Fitting a nanobody to a Spo0E family protein

The surface this nanobody covers is mostly helical. Leucines, methionines and a phenylalanine form nonpolar patches among glutamines, with a tyrosine-bearing loop on one side and an arginine-rich stretch on another. It belongs to an aspartyl-phosphate phosphatase Spo0E family protein from Cyanophyceae.

Target sequence: MMRICEIVQQTLKTGYLSIESENQLRLLLQTTKYQLEDLKAFMQLQQSAMTGAVIQESRELRHCVKH

Starting nanobody: QVQLQESGGGLVQAGGSLRLSCAASGRTSSLLYIGWYRQAPGKEREFVATIISNGPIYYADSVKGRFTISRDNAKNTVYLQMNSLKPEDTAVYYCAAIPLSSPGLIIDIDGEYGYWGQGTQVTVSS

Predicted structure:
């Protein structure tokens, strides 16, 4: 399993957060084994998604299904 | 469902302190994370501090060493102790949380995933 920081780096590079990556992150955030670097990376991803610099697959699919 | 209510904002002189509270109500037993964001006029909402579900705490670089986030589980309340305040800290401060059961991981501005409070104004005068 990739580390949180690695998943974030890949996501920021592509600008796209896949459902698969989001599910991996959800699992990893529930552990106590991640480091400060991983927390920093996750919060950077949160900020980028909030500003629209990263597109979330899960949100795009919800908008499509809703209408 | 979760409702978040911020309080403790106000006007304070530079160098002063304020303590913000975020009271959570509803089904609050299993949060993935909870934390503070802030938004100054004309700027994007930015991260301030967070507590992750299994305990780790992270701060934005701009507030590290000056702000302290803490949690009182008995009161379902999260606090942000803000010391050594600067005019640059002037903003509306928002509490935000995502439950473990959320279908999304990322809190969005529209509140599609997770929950936001209404915000509390902090004004730091020089």
């Amino acid at each position: 399993m990739m580390r949180i920081c690695e998943i974030v780096q890949q996501t920021l590079k592509t600008g796209y957060l896949s459902i698969e990556s989001e599910n991996q992150l959800r699992l990893l955030l529930q552990t106590t084994k991640y480091q400060l670097e991983d927390l920093k990376a996750f919060m950077q991803l949160q900020q980028s998604a909030m500003t629209g610099a990263v597109i979330q697959e899960s949100r795009e699919l919800r908008h499509c299904v809703k209408h | 469902q979760v409702q978040l209510q911020e309080s403790g904002g106000g006007l304070v002189q530079a160098g002063g302190s304020l303590r913000l509270s975020c009271a959570a109500s509803g089904r609050t037993s299993s949060l993935l994370y909870i934390g503070w964001y802030r938004q100054a006029p004309g700027k994007e909402r930015e991260f301030v501090a967070t507590i992750i579900s299994n305990g780790p705490i992270y701060y934005a670089d701009s507030v590290k060493g000056r702000f302290t986030i803490s949690r009182d589980n008995a009161k379902n309340t999260v606090y942000l102790q803000m010391n050594s305040l600067k005019p640059e800290d002037t903003a509306v401060y928002y509490c935000a949380a995502i439950p473990l059961s959320s279908p999304g991981l990322i809190i969005d501005i529209d509140g599609e995933y997770g929950y936001w409070g209404q915000g509390t104004q902090v004004t730091v005068s020089s």

Every structure here is a model, and every effect on binding is computed from those models, not measured. Each mutant is built on and compared with the incumbent, the best design so far. Residues are numbered sequentially along each chain, without an antibody numbering scheme.

The first mutant, Y58A in CDR2, is expected to leave affinity about the same. The tyrosine lies against the target's L36, L39, K40 and M43, whereas alanine reaches only L39. New CDR3 contacts with the target's R26 and F42 may offset the loss. The starting design remains the incumbent.

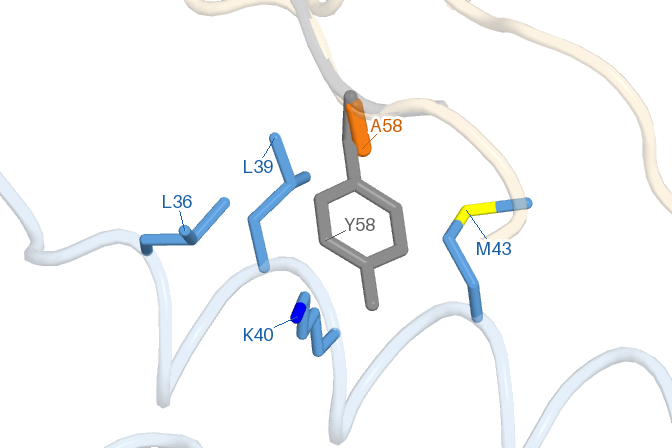
Y58A is shown with the old side chain in gray, the new one in orange, and target residues L36, L39, K40 and M43 in blue. These views use one predicted model apiece and draw its polar contacts as dashes; the text follows the consensus of the predictions, so the two can differ.

The CDR3 combination I106G, D108E and Y113L is disfavored by the calculation. In the incumbent, I106 rests on the target's Q46, A49 and Q56, D108 forms a salt bridge with its R59, and Y113 contacts its S58 and R62. The mutant cannot be placed reliably. Glycine's missing side chain is a plausible cause, but no single mutation can be blamed.

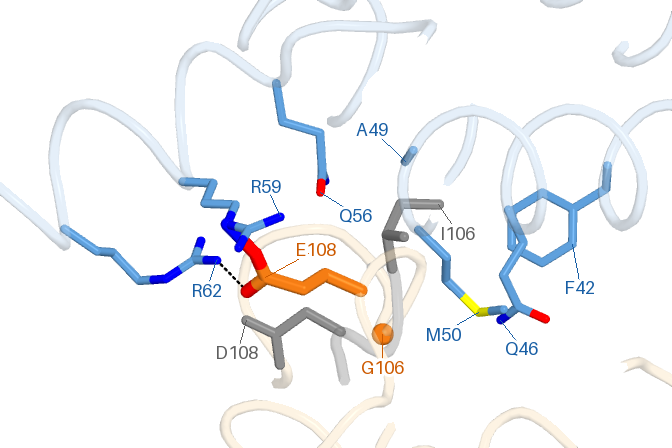
I106G and D108E are shown near target residues Q46, A49, Q56 and R59.

Together, Y58W in CDR2 and L105D and Y113W in CDR3 are expected to reduce affinity. The binder's L105 normally nestles among the target's E22, L25, L29 and F42. Aspartate would bring a negative charge to a largely greasy site beside a glutamate. However, the mutant's binding geometry is uncertain, and either bulky tryptophan could also contribute.

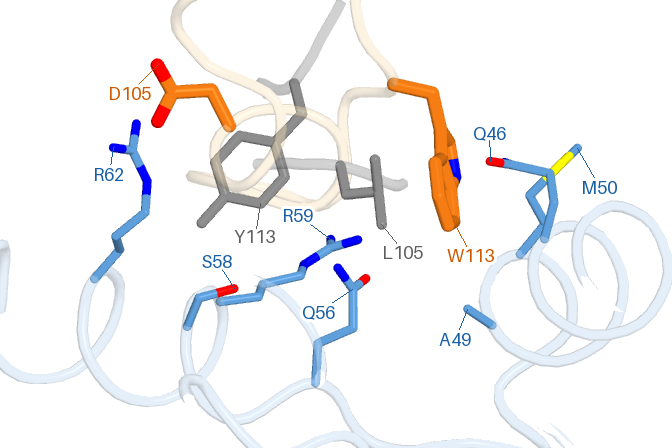
Y113W and L105D are overlaid on the incumbent's pose, with target residues including Q46, S58, R59 and R62.

The calculation disfavors L32S, a lone mutation in CDR1. The original leucine meets the target's L29, pairing one nonpolar side chain with another. Serine is shorter and polar, so it probably gives up that contact, though there is no dependable model of the mutant complex to confirm this.

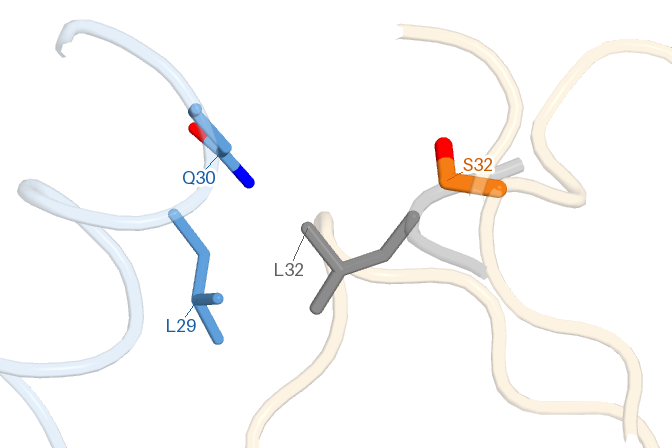
L32S appears beside target residues L29 and Q30.

L32F, N54W and Y113W, one in each CDR, are jointly expected to reduce affinity. The binder's N54 hydrogen-bonds to the target's Y34 and the backbone of its T31, an arrangement that tryptophan is unlikely to reproduce. All the replacements are larger, so crowding is possible too, but the model does not settle how this mutant sits.

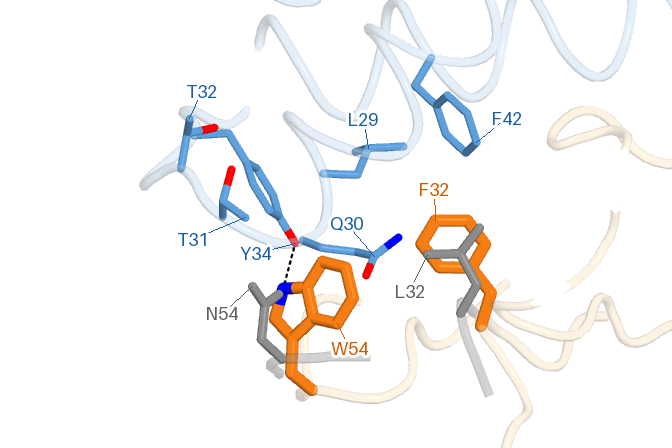
N54W and L32F are drawn with target residues L29, Q30, T31, T32 and Y34.

I107L in CDR3 is neither favored nor disfavored by the calculation, and is not kept. Both residues hydrogen-bond to the target's Q46 through their backbone, which would explain why exchanging similar side chains matters little.

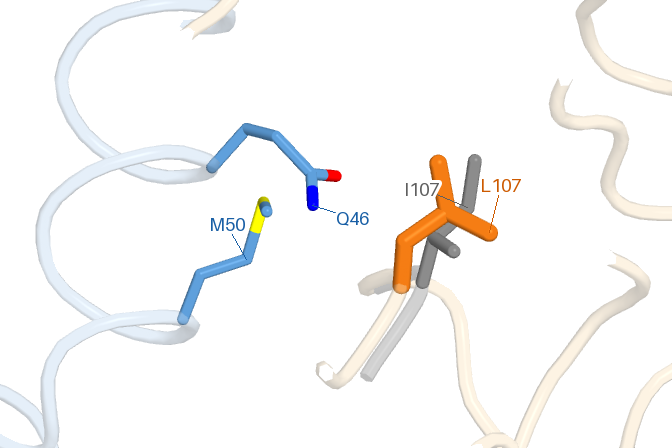
I107L is shown with target residues Q46 and M50.

The CDR3 mutant carrying L105I, I106S and E112W is strongly disfavored by the calculation. The binder's E112 forms salt bridges with the target's R59, R62 and K66, which tryptophan cannot do. The other mutations reshape one nonpolar contact residue and make its neighbor small and polar. With no trustworthy structure and all changed at once, their effects cannot be separated.

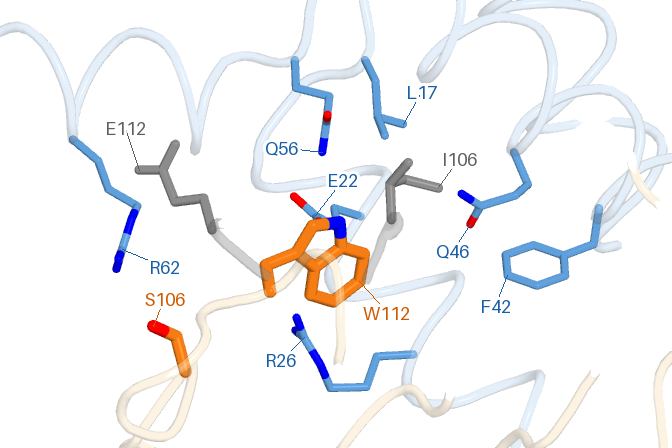
E112W and I106S are superimposed on the incumbent's pose, with target residues including F42, Q46, Q56 and R62.

Combining Y58M in CDR2 with D110W and E112S in CDR3 is expected to reduce affinity. Both acidic residues had paired with the target's R59, and neither replacement is charged. Since position 58 tolerates alanine, the lost charges are the likelier cause, although the mutant's placement is unresolved.

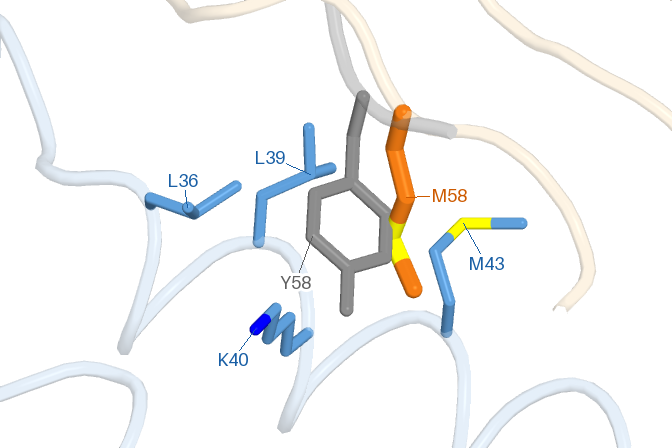
Y58M appears with target residues L36, L39, K40 and M43.

N54T in CDR2, with G104Y and I107L in CDR3, is favored by the calculation, and this mutant becomes the incumbent. Threonine keeps the hydrogen bond to the target's Y34 and leans on its Q30. Where glycine only grazed the target's E22 and R26, the new tyrosine lies against its S58 and R62 and hydrogen-bonds to that arginine. Leucine adds packing on the target's Q46. These gains apparently outweigh the loss of the binder's E112 salt bridge to target R59 and its Y113 hydrogen bond to target S58, but the credit belongs to the set.

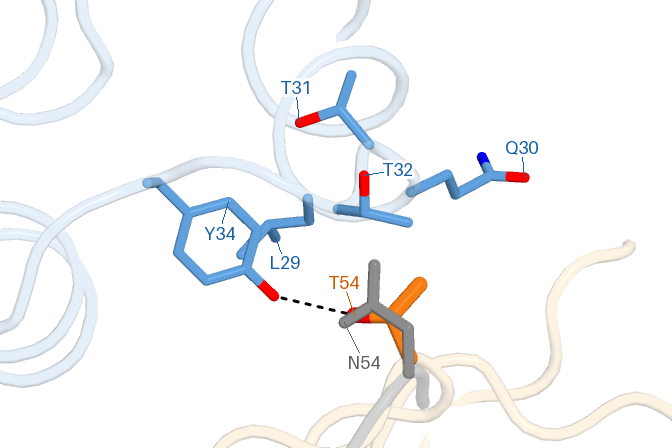
N54T is drawn with target residues L29, Q30, T31, T32 and Y34.

Little change in affinity is expected from I109V in CDR3, so the incumbent stands. Isoleucine now only brushes the target's M50, and valine does the same, so the shorter side chain seems to have little to lose.

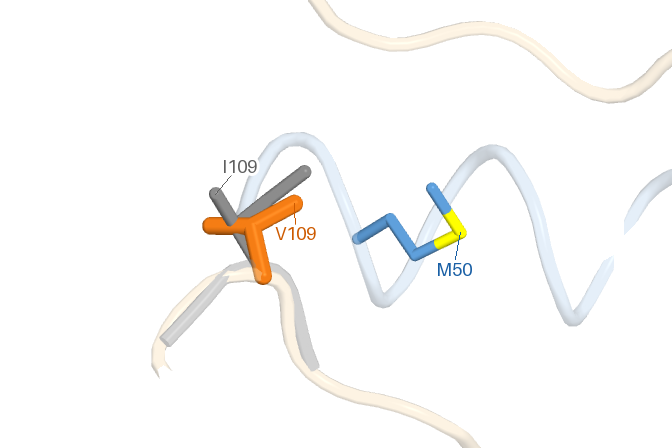
I109V is shown beside target residue M50.

L105R in CDR3 is expected to reduce affinity sharply. It replaces the leucine lodged against the target's E22, L25, L29 and F42, and no convincing complex emerges. Arginine might in principle pair with the glutamate, but the result suggests that the site's nonpolar character matters more.

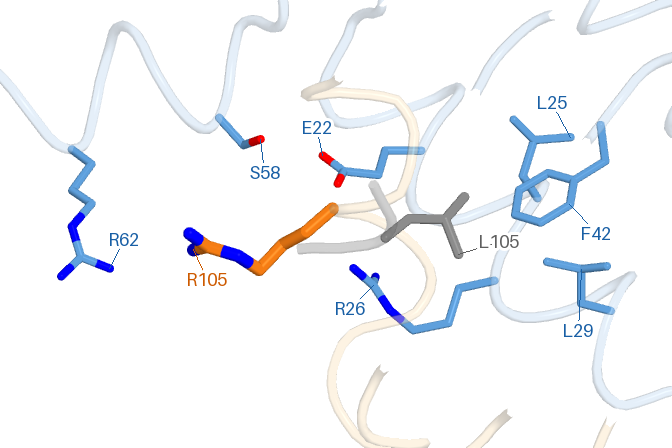
L105R is laid onto the incumbent's pose, with target residues including E22, L25, L29 and F42.

The calculation strongly favors P56G in CDR2, which joins the incumbent. Proline simply rested against the target's Y34, whereas glycine hydrogen-bonds to it through the backbone. Nearby, the binder's T54 gains hydrogen bonds to the backbone of target L29 and T31, and its I52 reaches that same L29. Proline restricts the chain and lacks an amide hydrogen, so glycine probably lets CDR2 fit the target's loop more closely. This comes despite lost framework contacts with the target's Q47 and T51.

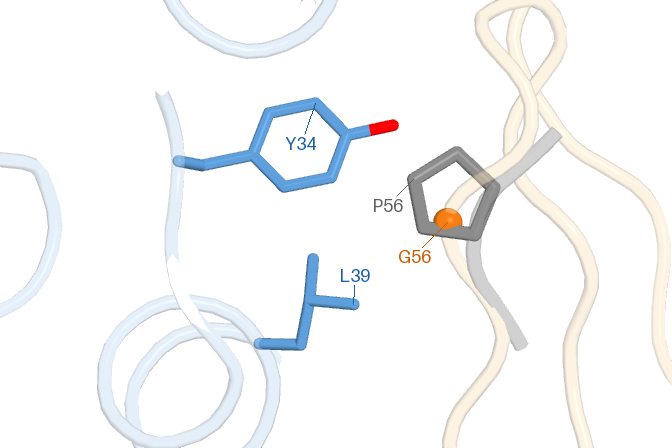
P56G appears with target residues Y34 and L39.

T54N, which restores the starting residue in CDR2, is disfavored by the calculation. Asparagine preserves the hydrogen bonds to the target's L29, T31 and Y34, but loses threonine's packing against target Q30 and T31. Framework hydrogen bonds to the target's Q47 return without making up the difference. Threonine stays, its branched shape apparently the better fit.

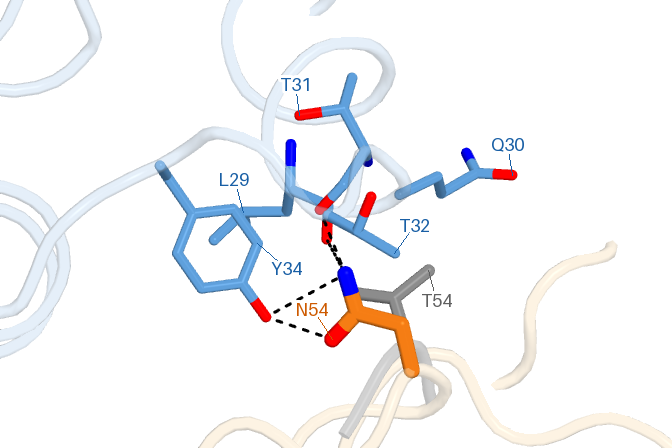
T54N is shown among target residues L29, Q30, T31, T32 and Y34.

Y113D in CDR3 is expected to enhance affinity and is carried forward. Tyrosine lay against the target's R59 and R62, while aspartate forms a salt bridge with R59. A complementary charge seems to serve this position better than an aromatic ring. The binder's Y104 also gains contact with that arginine, and its framework residues R45 and F47 recover their backbone hydrogen bonds to target Q47.

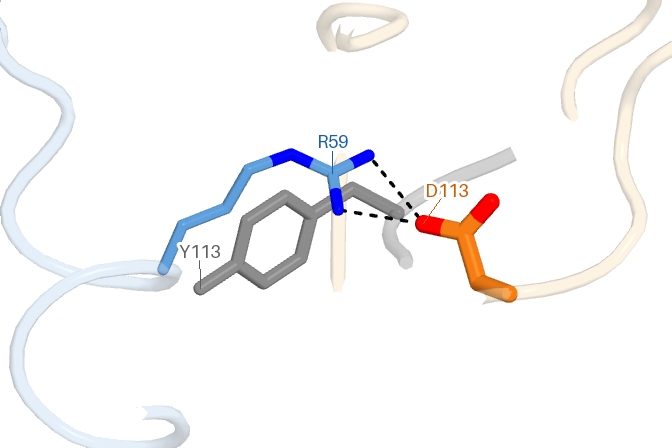
Y113D is drawn with target residue R59, the old binder laid onto the new pose.

L100I, Y104Q and L107G, all in CDR3, are together strongly disfavored by the calculation. Isoleucine trades packing on the target's Q30 for a backbone hydrogen bond to its R26. Glutamine still lies along the target's S58, R59 and R62, but hydrogen-bonds to the S58 backbone instead of R62. Glycine loses both the packing and the backbone hydrogen bond at target Q46. The binder's I106 also loses its backbone bond to target R59, hinting at a loosened loop, though no one mutation is isolated.

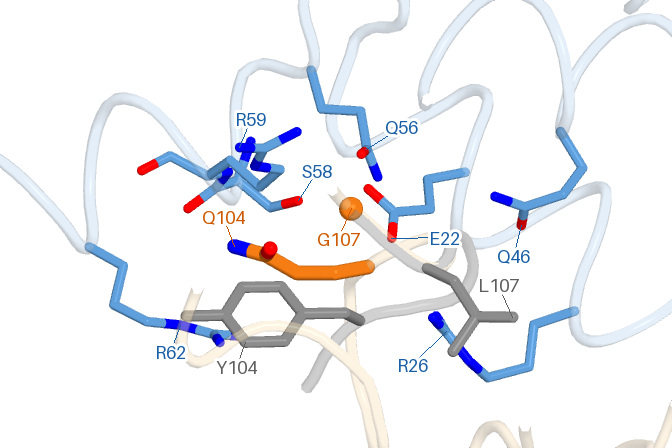
Y104Q and L107G are shown near target residues Q46, S58, R59 and R62.

On its own, Y104R in CDR3 is expected to reduce affinity. Arginine covers the target's S58, R59 and R62 as tyrosine did, but the hydrogen bond to R62 gives way to a close approach of positive charges. That repulsion, along with the lost backbone bond from binder I106 to target R59, probably outweighs a new salt bridge from binder D113 to target R62.

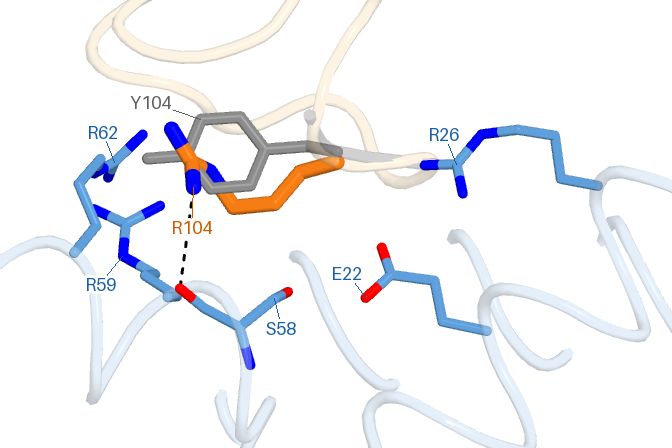
Y104R appears with target residues E22, R26, S58, R59 and R62.

The best design overall carries N54T, P56G, G104Y, I107L and Y113D. The calculation strongly favors it over the start, and its interface is modelled with confidence.

Final nanobody: QVQLQESGGGLVQAGGSLRLSCAASGRTSSLLYIGWYRQAPGKEREFVATIISTGGIYYADSVKGRFTISRDNAKNTVYLQMNSLKPEDTAVYYCAAIPLSSPYLILDIDGEDGYWGQGTQVTVSS

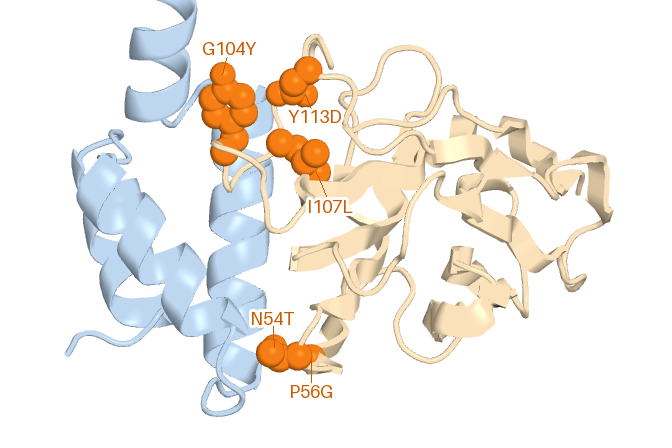
The whole final complex is shown with the target in pale blue, the binder in pale orange, and side chains that differ from the start as orange spheres.

The predictions favor a binder that covers this target's nonpolar patches with nonpolar side chains. That means leucine at binder position 105 against target L25 and F42, and leucine at 32 against target L29. The binder's I106 and L107 hold CDR3 around target Q46, though the evidence against shrinking them comes only from combined mutations. Binder positions 58 and 109 tolerate the smaller residues tried.

At the target's Y34 loop, the predictions favor threonine at binder position 54 and glycine at 56, which combine close packing with backbone hydrogen bonds. Facing the target's R59 and R62, they favor tyrosine at 104 and aspartate at 113, alongside the binder's existing D108. The choices to avoid in the binder are a charge at 105, a positive charge at 104, a small polar residue at 32 and a rigid proline at 56.